# Fitting an antibody Fv to MJ0287

How do you cover hydrophobic side chains when lysines and glutamates sit close by? That is the problem at this site on MJ0287, an uncharacterized protein from Methanocaldococcus jannaschii: shielding nonpolar surface from water pays, but burying an unpartnered charge costs. All structures and outcomes here are computed rather than measured, so real binding may differ.

Target: MRIPPPLSNNKNRNRRYKRSQFEVIFEILHIIKEGEQIKTRIMYAANLDWRNFSKYIDFLISNGFIKKNKEKFELTELGKKLYSSLYELFEIMNSKP

Starting Fv: VH: QVQLQESGPGLVKPSETLSLTCTVSGFSIKKSIWHWVRQAPGKGLEWLGVINGLGLTNYNTPFTSRLTISVDTSKNQFSLKLSSVTAADTAVYYCARNLEGTLEHWGQGTLVTVSS VL: EIVLTQSPDFQSVTPKEKVTITCRASQSVDESLHWYQQKPDQSPKLLIKHANELESGIPSRFSGSGSGTDFTLTINSLEAEDAATYYCQQDDSTSLTFGQGTKLEIK

A model of the two together, with the target as the first chain:
């Protein structure tokens, strides 16, 4: 299976294409799903500057895909559904004959 | 400033579909997430489900086969449809806005009676 | 599914007394536990958010405490107007659960 860009171990070093908004969203959701809850660490792991990261976080919070509990981010049930849908999409798009 | 108003028929026949609309004023429906909650007479609060401005939903498990929540961003409204109703679905139905996990803004509630 | 169990189901209390209502979650919800007051024929009203944060406009006689699985709502000096049903609510992930409610009556 070709892993979606957010799961690639060499993602930060091998950016051969500009990530789509859905790819960035998937990466952020994956990072949180794997246990990272601290804002600056998530931003660093997703390889985003603060301005772009803030826009994605605002989108994710306002649509209920993540929630902030004190200063820790958590994936919601809606966020899990979005993650799963994006995962399936990227599986399909990365399928080889 | 944020106001929610439930509307719809107060009487629904058994086996038919209960349909309600929540009209939101003072805030863009696209910028928050929205819940339906009901309360049978003399009973406690029961969460039904949630929808965001993109139309993604999460339903309470007992209702997954009968419940549809939808959003109409052009009218700043979200709606509830509950199919195959019985007397057990007689309740006051509330819409509410989610703010950081709380339901800070509630509609006034509308009683729906399921009766022949 | 997270189940919230309130105790007691019902309590008849004298004005000016301290009242304590508990809410126990079947698994940890950290501080994502909220309290509501509902009077007859009214919508629920948010009292306490995130376990211990008093909502704006709520009298200071109300307070909340707890974390994880065990939470408490306290009314330090009961007023007659506090006769109502109280609900706890969790939000671990946009999926909400309410406790079964605790009814307070004045006697």
């Amino acid at each position: 299976m070709r892993i979606p860009p957010p799961l690639s171990n060499n993602k930060n070093r091998n950016r051969r294409y500009k990530r789509s908004q859905f790819e960035v969203i998937f990466e952020i959701l994956h990072i949180i799903k794997e246990g990272e809850q601290i804002k600056t660490r998530i931003m660093y792991a997703a390889n985003l500057d603060w301005r772009n990261f803030s826009k994605y976080i605002d989108f994710l919070i306002s649509n209920g895909f993540i929630k902030k509990n004190k200063e820790k981010f958590e994936l919601t049930e809606l966020g899990k559904k979005l993650y799963s849908s994006l995962y399936e999409l990227f599986e399909i798009m990365n399928s080889k004959p | 400033q944020v106001q929610l108003q439930e509307s719809g028929p107060g009487l629904v026949k058994p086996s038919e579909t209960l349909s309600l609309t929540c009209t939101v004023s003072g805030f863009s429906i696209k910028k928050s997430i929205w819940h339906w909650v009901r309360q049978a007479p003399g009973k406690g609060l029961e969460w039904l489900g949630v929808i965001n401005g993109l139309g993604l939903t999460n339903y309470n498990t007992p209702f997954t086969s009968r419940l549809t929540i939808s959003v109409d961003t052009s009218k700043n409204q979200f709606s509830l449809k509950l199919s195959s109703v019985t007397a057990a679905d007689t309740a006051v139905y509330y819409c509410a806005r989610n703010l950081e996990g709380t339901l800070e803004h509630w509609g006034q509630g509308t009683l729906v009676t399921v009766s022949s | 599914e997270i189940v919230l169990t309130q105790s007691p189901d019902f309590q008849s209390v004298t004005p000016k007394e301290k009242v304590t209502i508990t809410c126990r979650a079947s698994q940890s919800v950290d501080e994502s536990l909220h309290w509501y007051q509902q009077k007859p024929d009214q919508s629920p009203k948010l009292l306490i958010k995130h376990a211990n944060e008093l909502e704006s406009g709520i009298p200071s006689r109300f307070s909340g405490s707890g974390s994880g699985t065990d939470f408490t709502l306290t009314i330090n000096s009961l007023e007659a107007e506090d006769a109502a049903t109280y609900y706890c609510q969790q939000d671990d992930s946009t999926s909400l659960t309410f406790g079964q409610g605790t009814k307070l009556e004045i006697k």

HC and LC mark the binder's heavy and light chains, each numbered sequentially. The template is the best design so far.

## 1. LC Asp30

With tyrosine in place of LC Asp30, affinity probably stays level with the starting template. The aspartate sits near the similarly charged target Glu74, which tyrosine only grazes. Removing that apparent repulsion brings no net gain, so aspartate stays.

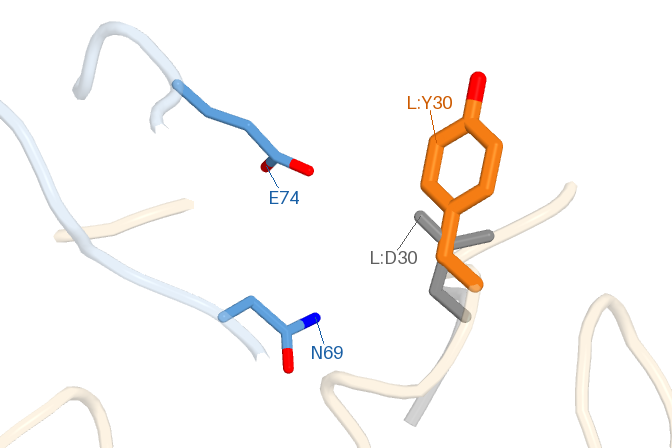
Tyrosine (orange) in place of LC Asp30 (gray), with target Asn69 and Glu74 (blue). Each close-up shows one of several predicted models, with close polar atoms joined by dashes; the text counts only contacts that most of the models share.

## 2. HC Leu56

Isoleucine in place of HC Leu56 registers as a predicted affinity gain. Both isomers rest against target Phe65, but LC Thr94 now hydrogen-bonds to the backbone of target Glu77 and meets target Leu78, while LC Ser93 loses its Glu77 contact. Branching nearer the backbone may subtly reseat the Fv. This variant becomes the template.

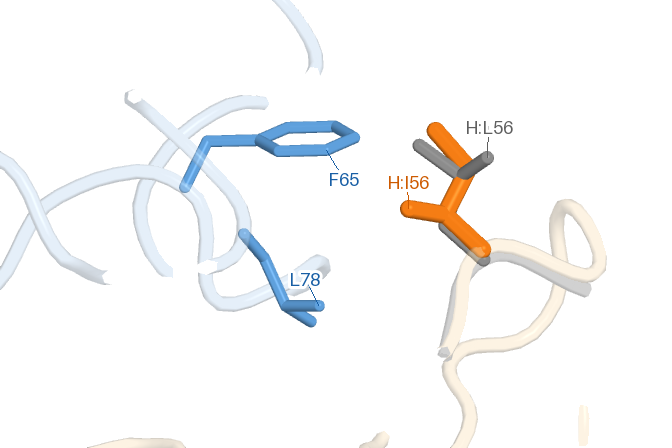
Isoleucine in place of HC Leu56, with target Phe65 and Leu78.

## 3. HC Ile33, HC Leu99, LC Ser93

Together, valine in place of HC Ile33, tyrosine in place of HC Leu99 and lysine in place of LC Ser93 are predicted to benefit binding. Valine keeps target Asn63 but loses Gly64, and neither residue at HC 99 makes a lasting contact. Lysine trades packing against target Thr76 for glancing contacts that include the acidic Glu74 and Glu77.

Elsewhere, LC Ser32 gains a hydrogen bond to target Asn69 and LC Glu53 a salt bridge to target Lys70, while LC Thr94 loses its recent gains. All three substitutions carry forward, with no way to divide the credit.

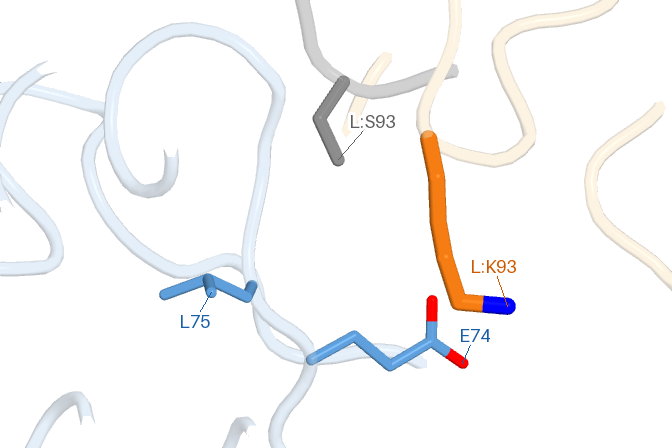
Lysine in place of LC Ser93, with target Glu74 and Leu75 (old binder overlaid on the new pose).

## 4. HC Ser32, HC Asn58, LC Lys93

With glutamine in place of HC Ser32 and tyrosine in place of both HC Asn58 and LC Lys93, the Fv is expected to bind far less tightly. The original residues only skim the target, around Ser62 and Glu77, yet the variant cannot be placed reliably. Added bulk may be responsible. The template stands.

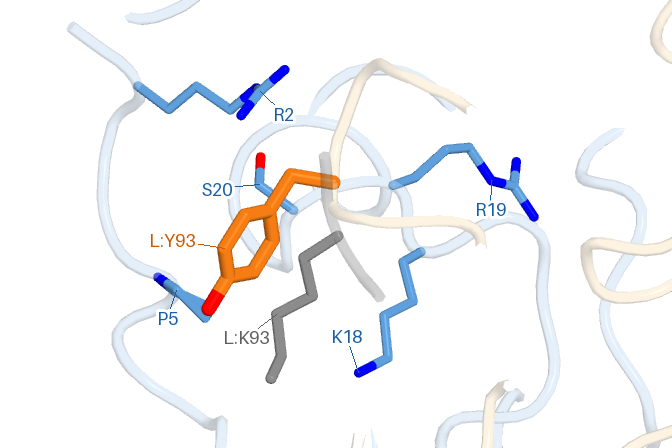
Tyrosine in place of LC Lys93, with target Arg2, Lys18 and Arg19 (old binder overlaid on the new pose).

## 5. LC His50

With asparagine in place of LC His50, the modelled variant engages the target about as strongly as the template. Histidine brushes target Asn69 and Lys70, asparagine only Asn69. The salt bridge to Lys70 passes from LC Glu53 to LC Glu31, perhaps an even trade. Histidine stays.

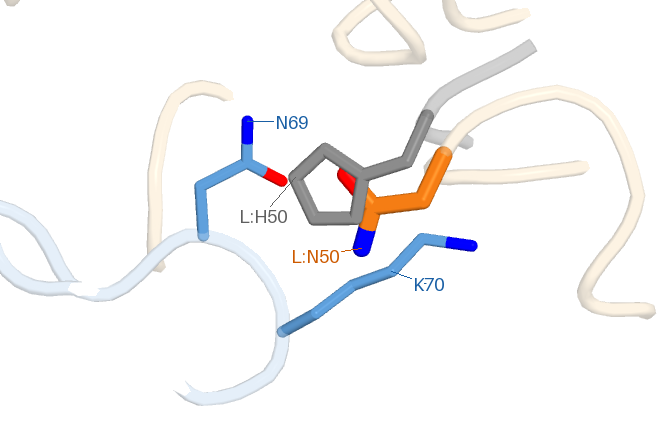
Asparagine in place of LC His50, with target Asn69 and Lys70.

## 6. HC Asn52

Phenylalanine in place of HC Asn52 severely destabilizes the predicted complex. Asparagine hydrogen-bonds to the backbone of target Asn63 and nestles against Asn63 and Leu78. A phenyl ring cannot make that bond and may not fit. No dependable binding mode emerges, and asparagine stays.

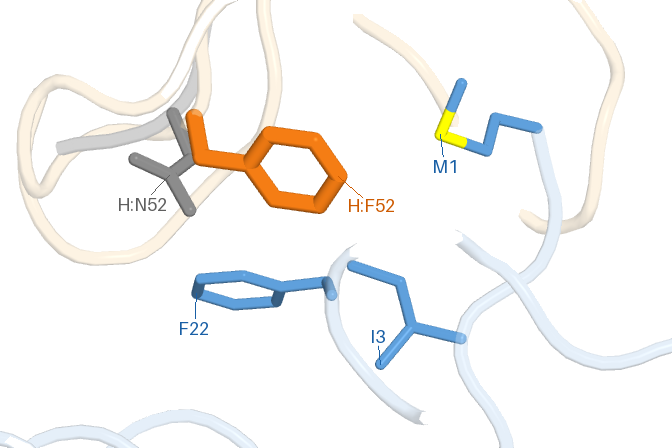
Phenylalanine in place of HC Asn52, with target Met1, Ile3 and Phe22 (old binder overlaid on the new pose).

## 7. HC Asn58, LC Asp91, LC Thr94

With glutamine in place of HC Asn58, threonine in place of LC Asp91 and histidine in place of LC Thr94, predicted affinity sinks far below the template's. The aspartate holds target Lys67 through a salt bridge and a backbone hydrogen bond, while the other two residues touch the target lightly. Losing that charge is a plausible cause, though it is not isolated. The variant docks uncertainly and is dropped.

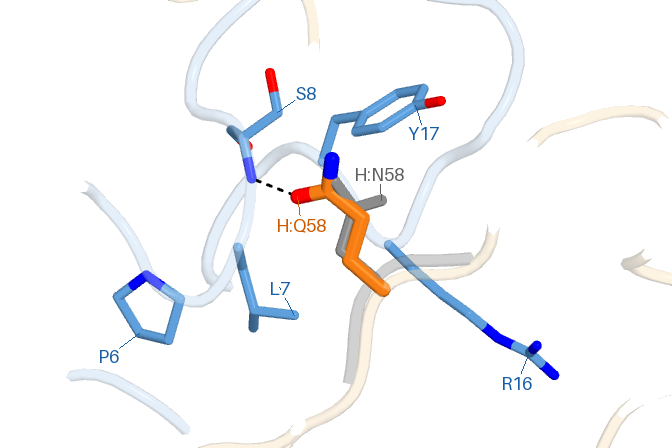
Glutamine in place of HC Asn58, with target Leu7, Arg16 and Tyr17 (old binder overlaid on the new pose).

## 8. LC Lys93

Phenylalanine in place of LC Lys93 registers as a large predicted affinity loss. Lysine's contacts are faint, yet without it the Fv has no convincing placement. Its charge may matter near target Glu74 and Glu77, or a ring may fit poorly, which would agree with variant 4 and with serine being tolerated. Lysine stays.

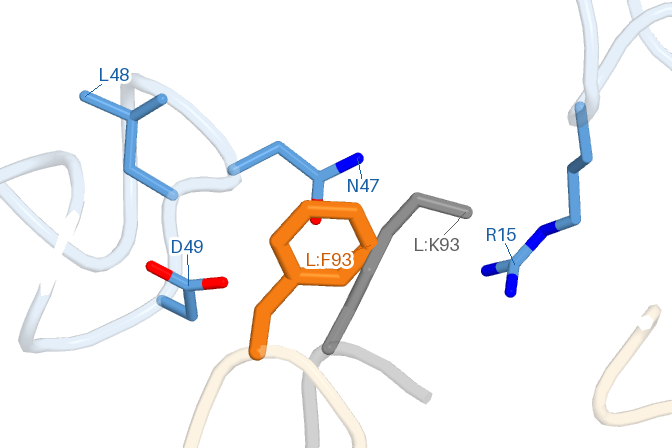
Phenylalanine in place of LC Lys93, with target Arg15, Asn47 and Asp49 (old binder overlaid on the new pose).

## 9. HC Leu54

Glutamine in place of HC Leu54 is predicted to be highly detrimental to binding. Leucine lies against target Phe59, Asn63 and Phe65, a largely aromatic patch that presumably cannot repay the cost of stripping water from an amide. The variant's position is unresolved, and leucine stays.

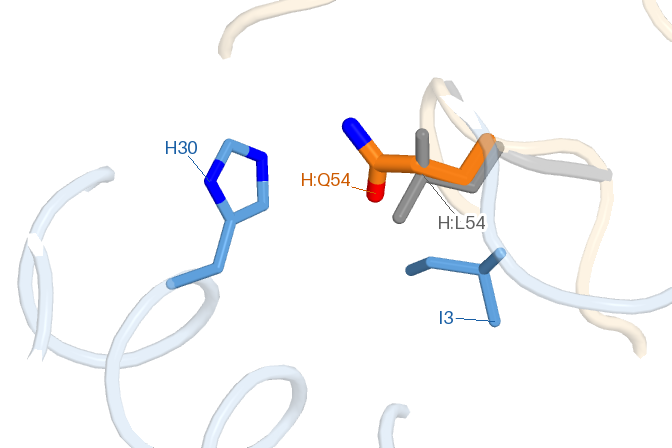
Glutamine in place of HC Leu54, with target Ile3 and His30 (old binder overlaid on the new pose).

## 10. HC Asn58, LC Ser32, LC Asn52

With aspartate in place of both HC Asn58 and LC Asn52, and glycine in place of LC Ser32, the Fv is expected to bind about as tightly. HC Asp58 turns a faint contact with target Lys81 into a salt bridge but approaches the negative Glu77. LC Asp52 converts a hydrogen bond with target Lys70 into a salt bridge, while glycine forfeits serine's hydrogen bonds to target Lys67 and Asn69. Gains and losses may cancel, and the template is unchanged.

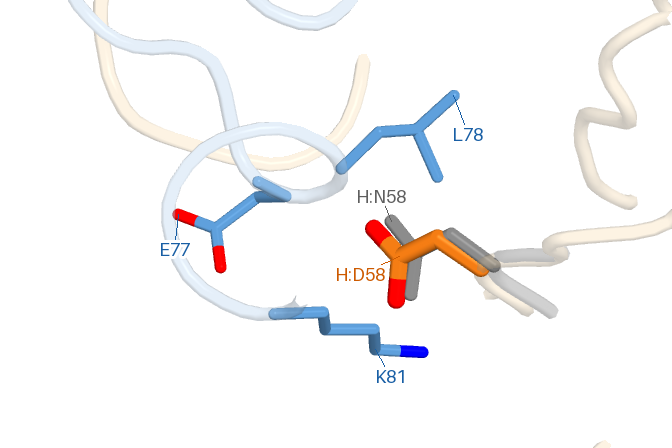
Aspartate in place of HC Asn58, with target Glu77, Leu78 and Lys81.

## 11. HC Leu54

With alanine in place of HC Leu54, the modelled variant engages the target far less strongly than the template. It has no trustworthy placement and is discarded. Alanine is nonpolar but probably too short to reach target Phe59 and Phe65. Alongside variant 9, this suggests that both size and hydrophobicity matter.

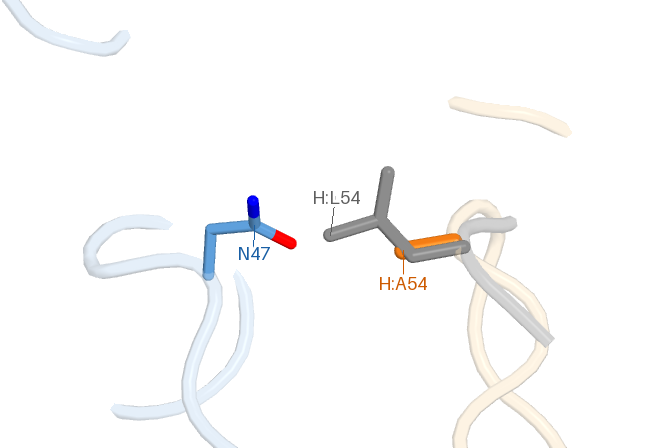
Alanine in place of HC Leu54, with target Asn47 (old binder overlaid on the new pose).

## 12. HC Thr102

Serine in place of HC Thr102 slightly stabilizes the predicted complex. Neither residue contacts the target consistently from this CDR-H3 position, and LC Asp91 loses its backbone hydrogen bond to target Lys67, so the contacts do not explain the gain. This variant becomes the template.

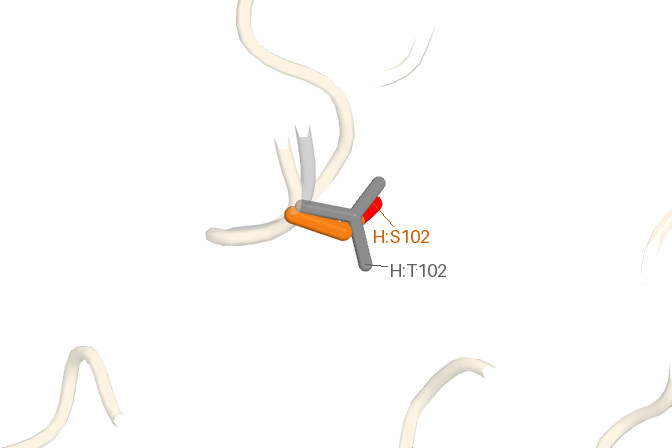
Serine in place of HC Thr102, with no target residue near enough to draw.

## 13. HC Asn52, HC Gly53, LC Asn52

With alanine in place of HC Asn52, serine in place of HC Gly53 and glutamine in place of LC Asn52, predicted affinity falls far below the template's. Alanine meets target Phe65 but gives up the Asn63 backbone bond, and glutamine loses the bond to target Lys70.

Serine hydrogen-bonds to target Asn63, which glycine only brushes, but the Fv shifts and HC Leu54 leaves target Phe59, Asn63 and Phe65. New packing against target Leu78 and Leu82 apparently cannot compensate. Nothing carries forward.

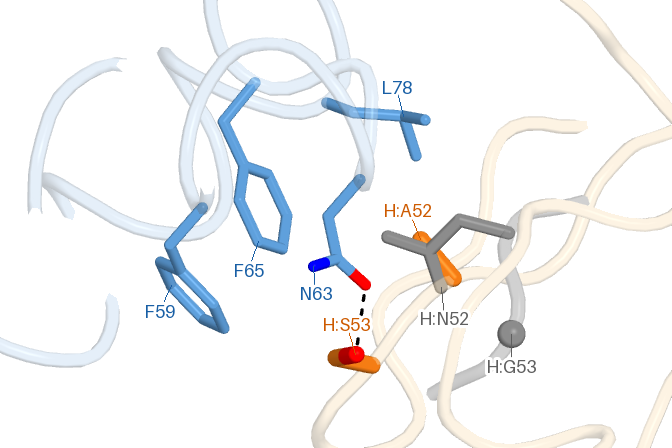
Alanine in place of HC Asn52 and serine in place of HC Gly53, with target Phe59, Asn63, Phe65 and Leu78.

## 14. LC His50

Leucine in place of LC His50 registers as roughly neutral for predicted affinity. Histidine's light contacts with target Lys68, Asn69 and Lys70 give way to a hydrogen bond from leucine's backbone to Lys70. As in variant 5, the side chain seems to matter little, and the template stands.

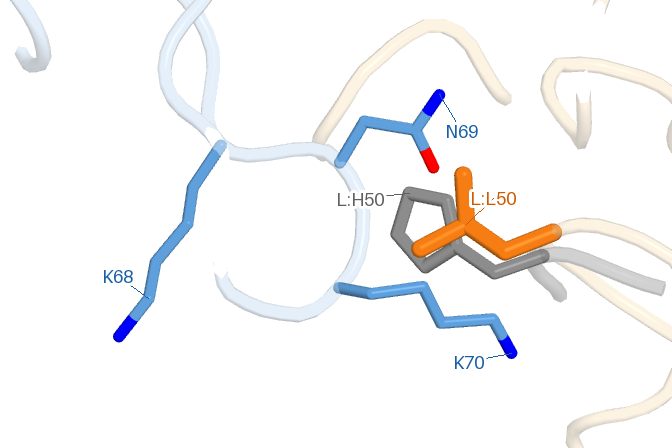
Leucine in place of LC His50, with target Lys68, Asn69 and Lys70.

## What this target wants

The best design is variant 12, predicted to be far better than the start, with a moderately confident interface. It carries HC Val33, Ile56, Tyr99 and Ser102, plus LC Lys93.

Final Fv: VH: QVQLQESGPGLVKPSETLSLTCTVSGFSIKKSVWHWVRQAPGKGLEWLGVINGLGITNYNTPFTSRLTISVDTSKNQFSLKLSSVTAADTAVYYCARNYEGSLEHWGQGTLVTVSS VL: EIVLTQSPDFQSVTPKEKVTITCRASQSVDESLHWYQQKPDQSPKLLIKHANELESGIPSRFSGSGSGTDFTLTINSLEAEDAATYYCQQDDKTSLTFGQGTKLEIK

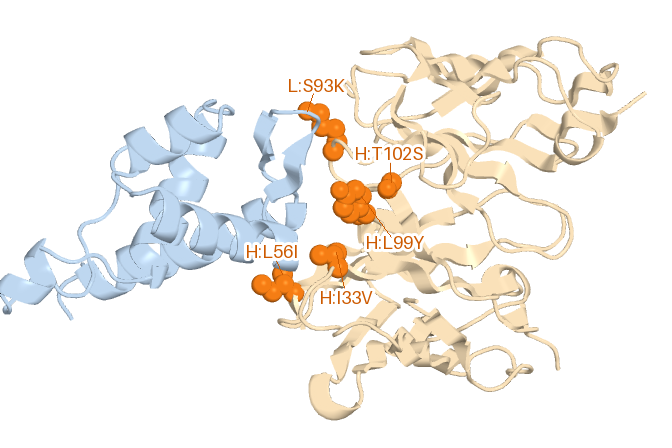
The final complex, with the target pale blue, the binder pale orange and substituted side chains as orange spheres.

The predictions favor an interface built around CDR-H2: a leucine-sized hydrophobe at HC 54 against target Phe59 and Phe65, isoleucine at HC 56 against Phe65, and a compact amide at HC 52 bonding to the target's Asn63 backbone.

On the light chain, they favor polar partners for the target's lysines, with LC Asp91 and Ser32 at Lys67, and LC Asn52 and Glu53 at Lys70. They also favor keeping lysine at LC 93.

They argue against rings at HC 52 or LC 93, and against shrinking HC 54 or making it polar. Substitutions at LC 30 and LC 50 make little predicted difference, and extra salt bridges need not help when hydrogen bonds are lost alongside them.